A glycine sits in a loop of the target, a bacterial multi-ubiquitin domain-containing protein, where its lack of a side chain leaves the backbone open to an approaching minibinder.

Target sequence: MNDHKITILINQTPYHFEQDTLSPQNFRDAVHAPGEYEVWQILKSPDPEGQLPKDDLQVTSEVLIKSGQHYRVVPPGTFGGTDGV

Starting binder, 94 residues: SEEEKKERRRLRRELRKAIRELQRLLKKGVDIKSEEYKKAVDRIKELLKKLGLITHFAPFIRLLQEIGDPEQLIDIVDNFSKYIESYLKEEEQQ

Computed backbone of the complex, before any changes:
Amino acid sequence: MNDHKITILINQTPYHFEQDTLSPQNFRDAVHAPGEYEVWQILKSPDPEGQLPKDDLQVTSEVLIKSGQHYRVVPPGTFGGTDGV
Amino acid sequence: SEEEKKERRRLRRELRKAIRELQRLLKKGVDIKSEEYKKAVDRIKELLKKLGLITHFAPFIRLLQEIGDPEQLIDIVDNFSKYIESYLKEEEQQ
């Protein structure tokens, strides 16, 4: 791991990191969200109006980030695309 | 109309070309403060406006204009191109 910056969009706002892996808690901490908030990666075109995320992936463990990726950190139940187990 | 569909196909081709040109410039080490870089980004911005996509992709344009690190910009354009291509392919199938 070299010293480098990665810039991602979380809730459409850019955030800068000097690491290439983030845990779900790292995302929540970046936006000052409570621990029950869900983290989702947006995998297709950005959705400014908040549609159901059937192609998006919930982030439940550490992920590799790359500059230009989009993520959402939202209250539980905001995206109803999972089984909700 | 047929004329509007033809123009839209032309604009989609131009957008793909503009994105590839920006990728080429970054990989060759273009000075991101240069007029050449700014014009390449502006071309993409203009094409997104003409296609009615500027709202969807404004955050990427902001990153292209605000990030000063070429290594990040290469990755940003790569991800940006994937998001845009997903949209364009879906539109072409309608």

That glycine, Gly68, lay against Asn79 on the binder's helix 4. The same helix reached the target's Lys5, Thr7, Ile42 to Lys44, Ser67 and His70, while helix 3 met its Leu9 and Pro46. All complexes here were modeled, and all binding outcomes were predicted rather than measured. Each mutant was made from the incumbent, the best design so far, and its mutations were kept only if it did better.

## Mutant 1: I76M

As long as I76M was included, the binder was predicted to fall far short of the incumbent. On helix 4, Ile76 had rested against target Ser67. The mutant could not be placed reliably, so a preference for a compact, branched side chain was only an inference.

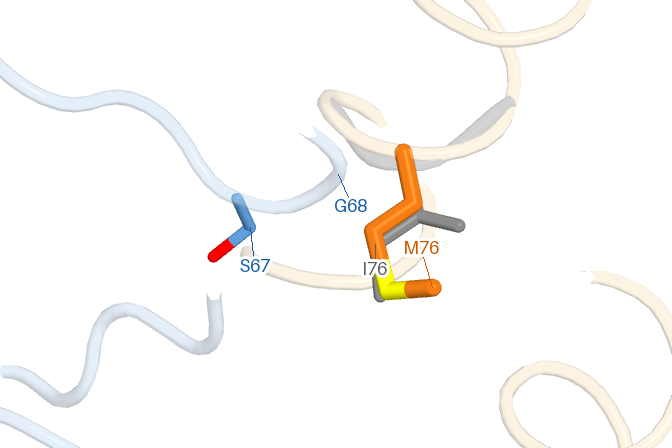
I76M overlaid on the earlier complex, with the old side chain gray, the new one orange, and target Ser67 and Gly68 blue. In every panel, a dashed line is a polar contact in that particular model; the text goes by what most predictions agree on, which may be fewer bonds.

## Mutant 2: H56Y and L63M

Predicted binding after H56Y and L63M was stronger, and both were kept. On helix 3, Leu63 had only grazed target Thr7 and Pro14, whereas Met63 settled against target Leu9, as did binder Phe60. Binder Tyr56 touched the target only lightly. Better burial of Leu9 may have helped, but neither mutation was tested alone.

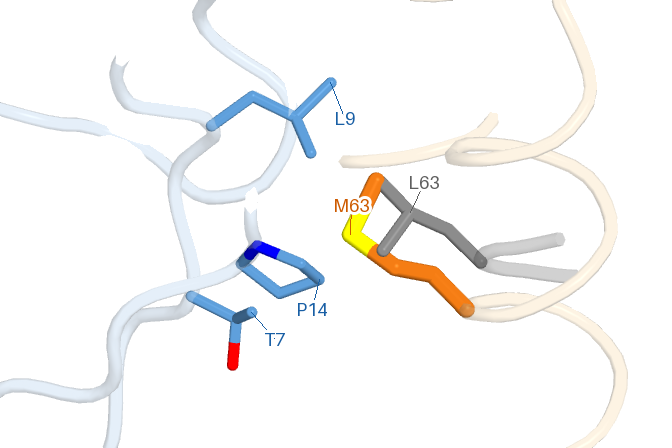
L63M beside target Thr7, Leu9 and Pro14.

## Mutant 3: N79H and Y87N

With N79H and Y87N present, the binder's hold was predicted to loosen. On helix 4, His79 kept the hydrogen bond to target Ser67's backbone and touched more of that loop. However, the smaller Asn87 nearly lost contact with target Ser45, and binder Tyr83 stopped packing against target Ile42.

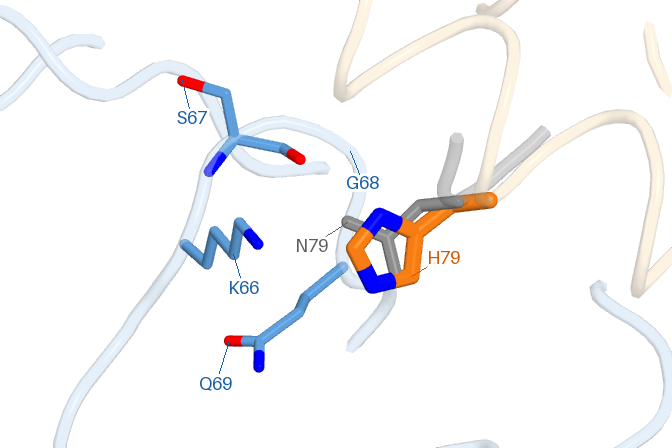
N79H beside target Lys66 through Gln69.

## Mutant 4: Q72Y and Y83M

Introducing Q72Y and Y83M gave much looser predicted binding. On helix 4, Gln72 had hydrogen-bonded to target Thr7 and Ser67, and Tyr83 to the target backbone at Ile42 and His70. No dependable arrangement emerged, perhaps because both polar anchors changed together.

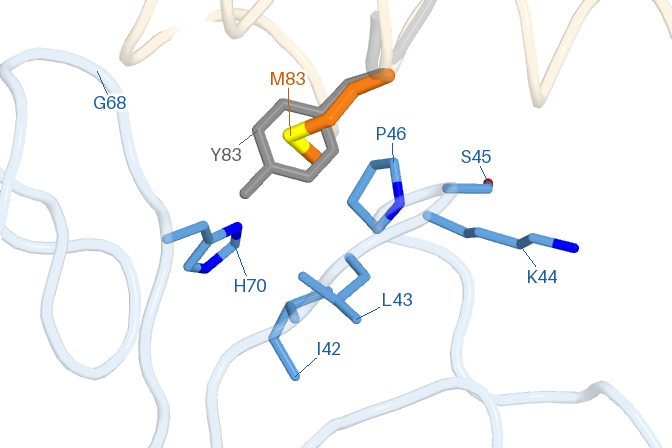
Y83M overlaid on the earlier complex, near target Ile42 through Pro46 and His70.

## Mutant 5: D69E and Y83L

For D69E and Y83L, the computed binding verdict was unfavorable. The binder's loop residue 69 merely brushed target Lys5 before and after. Binder Leu83 retained the tyrosine's packing partners but, lacking a hydroxyl, lost its hydrogen bonds to the target backbone, a plausible cause of the decline.

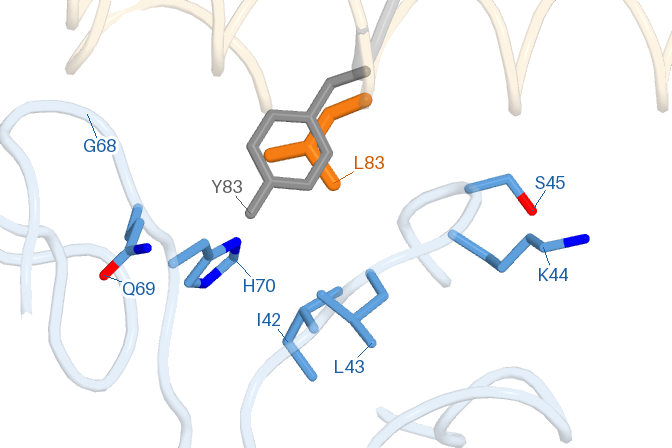
Y83L among target Ile42, Leu43, Lys44 and His70.

## Mutant 6: Q72S and N79Q

Q72S and N79Q: a worse binder, by prediction. Binder Ser72 seemed too short to keep the hydrogen bonds to target Thr7 and Ser67, while the longer Gln79 lost the bond to target Ser67's backbone. Polarity apparently needed to come with the appropriate reach.

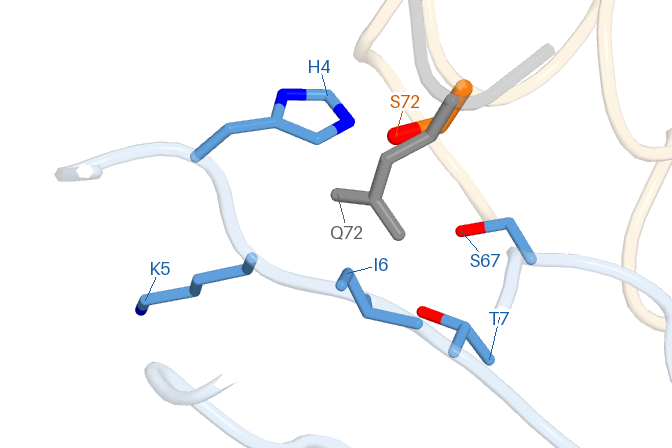
Q72S near target His4, Lys5, Thr7 and Ser67.

## Mutant 7: F57L and D75N

When it carried F57L and D75N, the binder was expected to underperform the incumbent by a wide margin. Phe57 on helix 3 had leaned on target Pro46, and Asp75 on helix 4 on target Lys66 and Ser67. Losing a ring against proline or a negative charge near lysine could have mattered, but the modeled complex was too uncertain to tell.

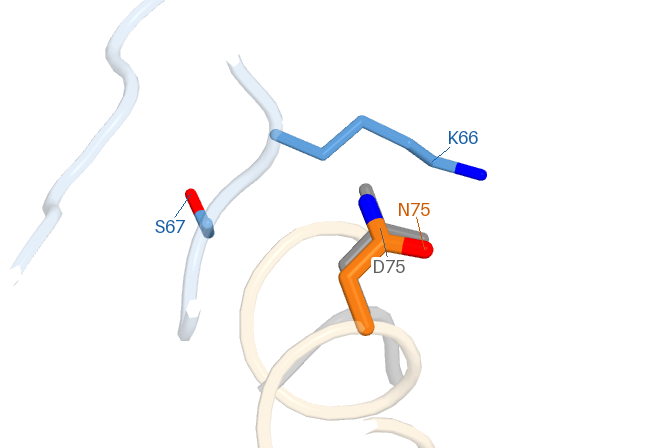
D75N overlaid on the earlier complex, beside target Lys66 and Ser67.

## Mutant 8: E71L and Y83F

Modeled binding after E71L and Y83F was far weaker. Position 71 on helix 4 had no lasting target contact in either form. Binder Phe83 still lay against target Ile42, Lys44 and His70 but made no hydrogen bonds. This again implicated the hydroxyl, although E71L may have contributed.

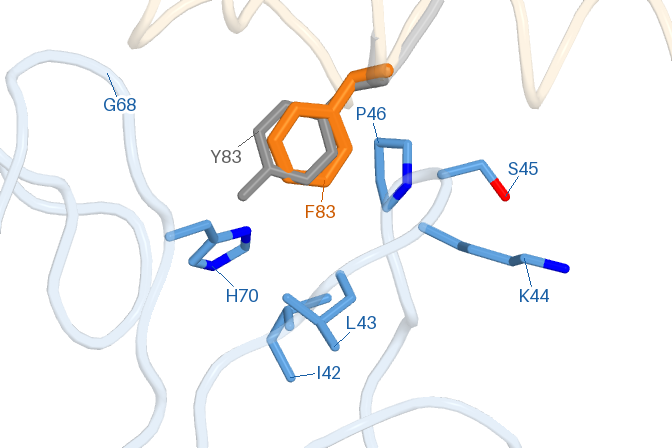
Y83F among target Ile42, Lys44, Ser45 and His70.

## Mutant 9: D75G and Y87V

With D75G and Y87V present, the predicted hold loosened greatly. Binder Asp75 had contacted target Lys66 and Ser67, and binder Tyr87 had met target Ser45. The mutant had no trustworthy placement. Both replacements are smaller, and glycine in particular could have destabilized helix 4.

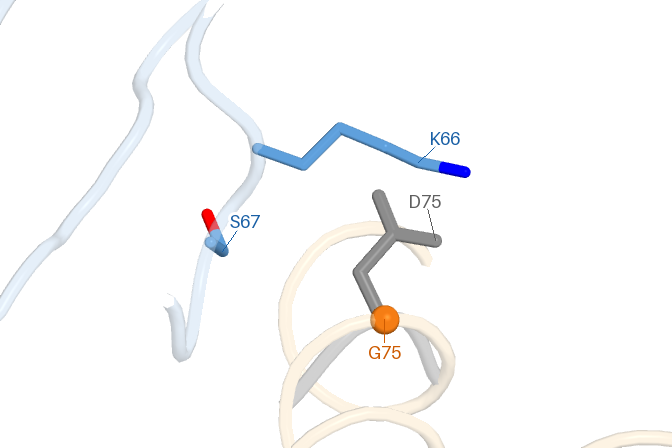
D75G overlaid on the earlier complex, beside target Lys66 and Ser67.

## Mutant 10: Q72N and Y87M

Once Q72N and Y87M were introduced, the models showed looser binding. Binder Asn72 still hydrogen-bonded to target Thr7 and Ser67, but the shorter amide no longer reached Thr7's backbone or target Lys5. Binder Met87 preserved the contact with target Ser45, making lost reach a possible explanation.

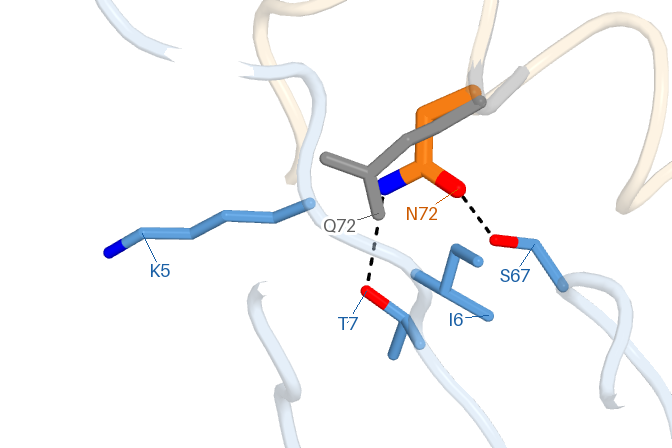
Q72N near target Lys5, Thr7 and Ser67.

## Mutant 11: F60Y

For F60Y, the predicted binding verdict was favorable, and the mutation was carried forward. On helix 3, Tyr60 kept the ring's contacts with target Leu9 and Gly68 and added a hydrogen bond to the glycine's backbone. This lone mutation earned the credit, probably by satisfying an accessible backbone group without disturbing the packing.

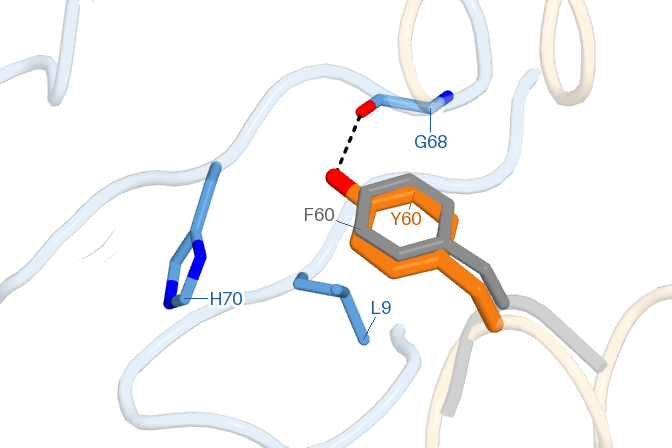
F60Y beside target Leu9, Gly68 and His70.

## Mutant 12: F57Y and E90A

F57Y and E90A: a better predicted binder, and the new incumbent. Binder residue 57 traded packing against target Pro46 for a hydrogen bond to target Ser45. On helix 4, Ala90 nestled against target Asp47, which the disengaged Glu90 may have repelled. Binder Tyr87 also reached Asp47, and backbone hydrogen bonds appeared from binder Tyr56 to target Gln12 and from binder Tyr83 to target Ser45. The two mutations' contributions could not be separated.

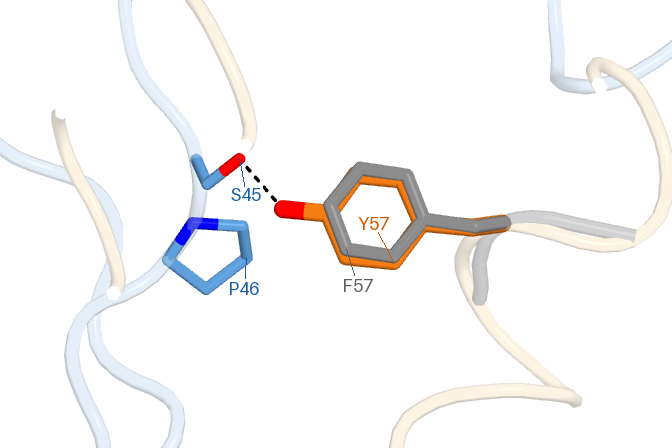
F57Y beside target Ser45 and Pro46.

## Mutant 13: Y60H and Y87F

As long as Y60H and Y87F were included, the binder was predicted to trail the incumbent. Binder His60 kept the hydrogen bond to target Gly68 but no longer packed against it. Binder Phe87 held target Pro48 but lost Asp47. Each replacement reproduced only part of a tyrosine's contacts.

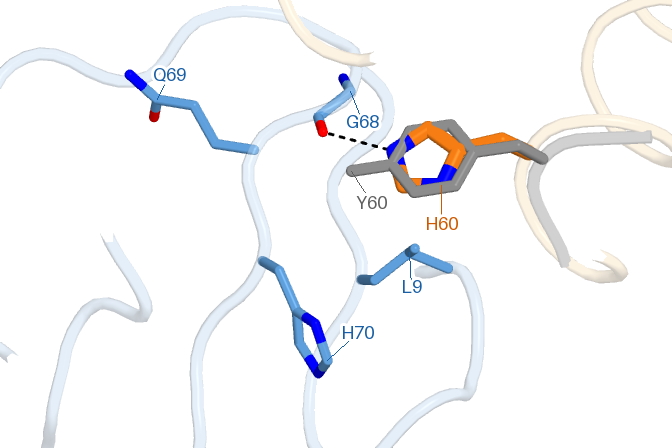
Y60H near target Leu9 and Gly68 through His70.

## Mutant 14: I67V and I76V

Computed binding after I67V and I76V was much weaker. In the binder's loop, Val67 still met target Thr7, while Val76 on helix 4 kept target Ser67 but lost Gly68. The shorter side chains may have left gaps, though the contacts hardly explained so large a drop.

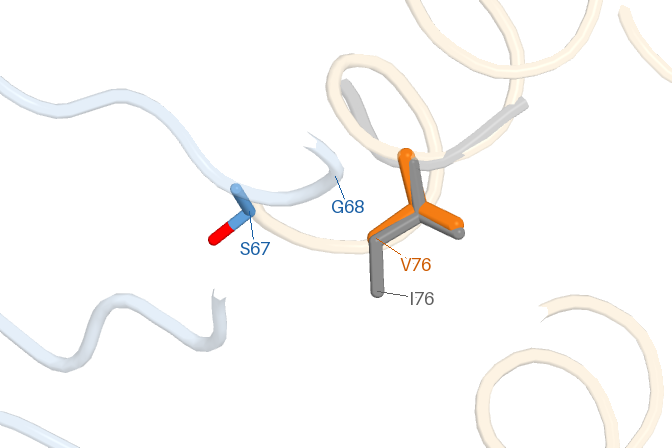
I76V beside target Ser67 and Gly68.

## Mutant 15: D75W and E91V

With D75W and E91V in place, the binder's modeled grip slackened. On helix 4, Trp75 touched target Lys66 as well as Ser67, but offered the lysine no opposite charge. Binder residues 91 and 94 both lost target Pro48, suggesting poorer support at the helix's end.

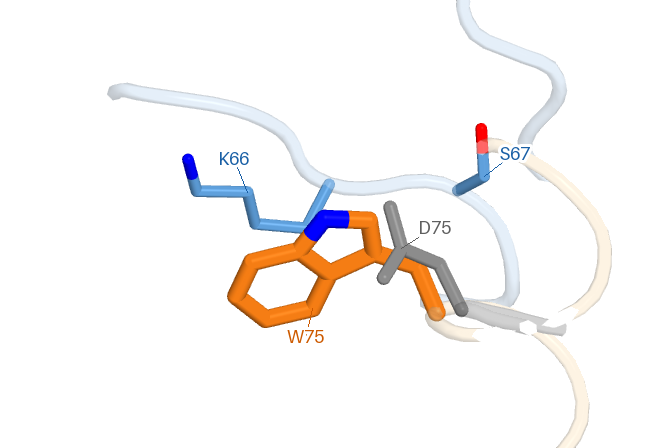
D75W beside target Lys66 and Ser67.

## Mutant 16: D69W and Y87V

Introducing D69W and Y87V led to far looser predicted binding. Trp69 in the binder's loop found no stable partner on the target. Binder Val87 met target Ser45 instead of Asp47 and Pro48, and binder Glu91 and Gln94 also lost Pro48. Binder Gln72's backbone partner shifted from target Thr7 to Lys5, so the disturbance apparently spanned helix 4.

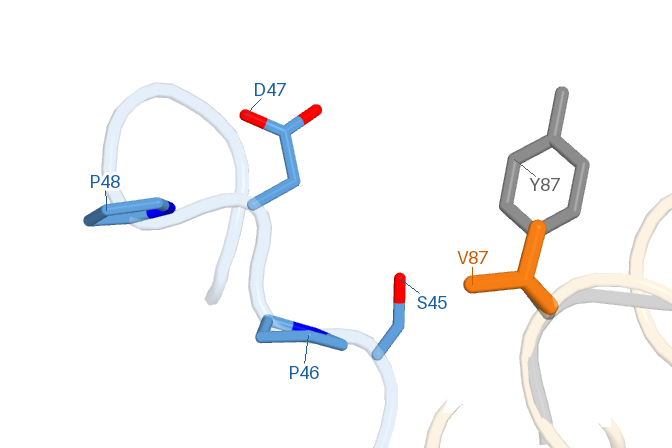
Y87V beside target Ser45 through Pro48.

## What the predictions favored

Mutant 12 was the best design overall. It carried H56Y, F57Y, F60Y, L63M and E90A, and was predicted to bind far better than the starting design.

Final sequence: SEEEKKERRRLRRELRKAIRELQRLLKKGVDIKSEEYKKAVDRIKELLKKLGLITYYAPYIRMLQEIGDPEQLIDIVDNFSKYIESYLKAEEQQ

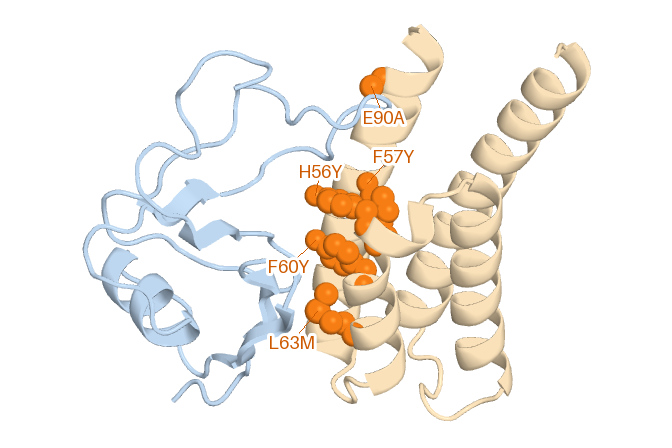
The final complex, with the target pale blue, the binder pale orange, and side chains that differ from the start as orange spheres.

The predictions favored side chains that packed closely while hydrogen-bonding to the target's backbone: binder Tyr83 at Ile42 and His70, Tyr60 at Gly68, Gln72 at Thr7, and Asn79 at Ser67. Around these, they favored hydrophobic Met63 against target Leu9, Ile76 against target Ser67 and Gly68, and binder Tyr56, Tyr57, Tyr87 and a small, neutral Ala90 along the target's Ser45 to Pro48 loop.

They argued against removing the binder's tyrosine hydroxyls, changing the length of its amides at 72 and 79, reshaping Ile76, or replacing Asp75. Only the preferences at binder positions 60 and 76 rested on single mutations, and the others were inferred from pairs.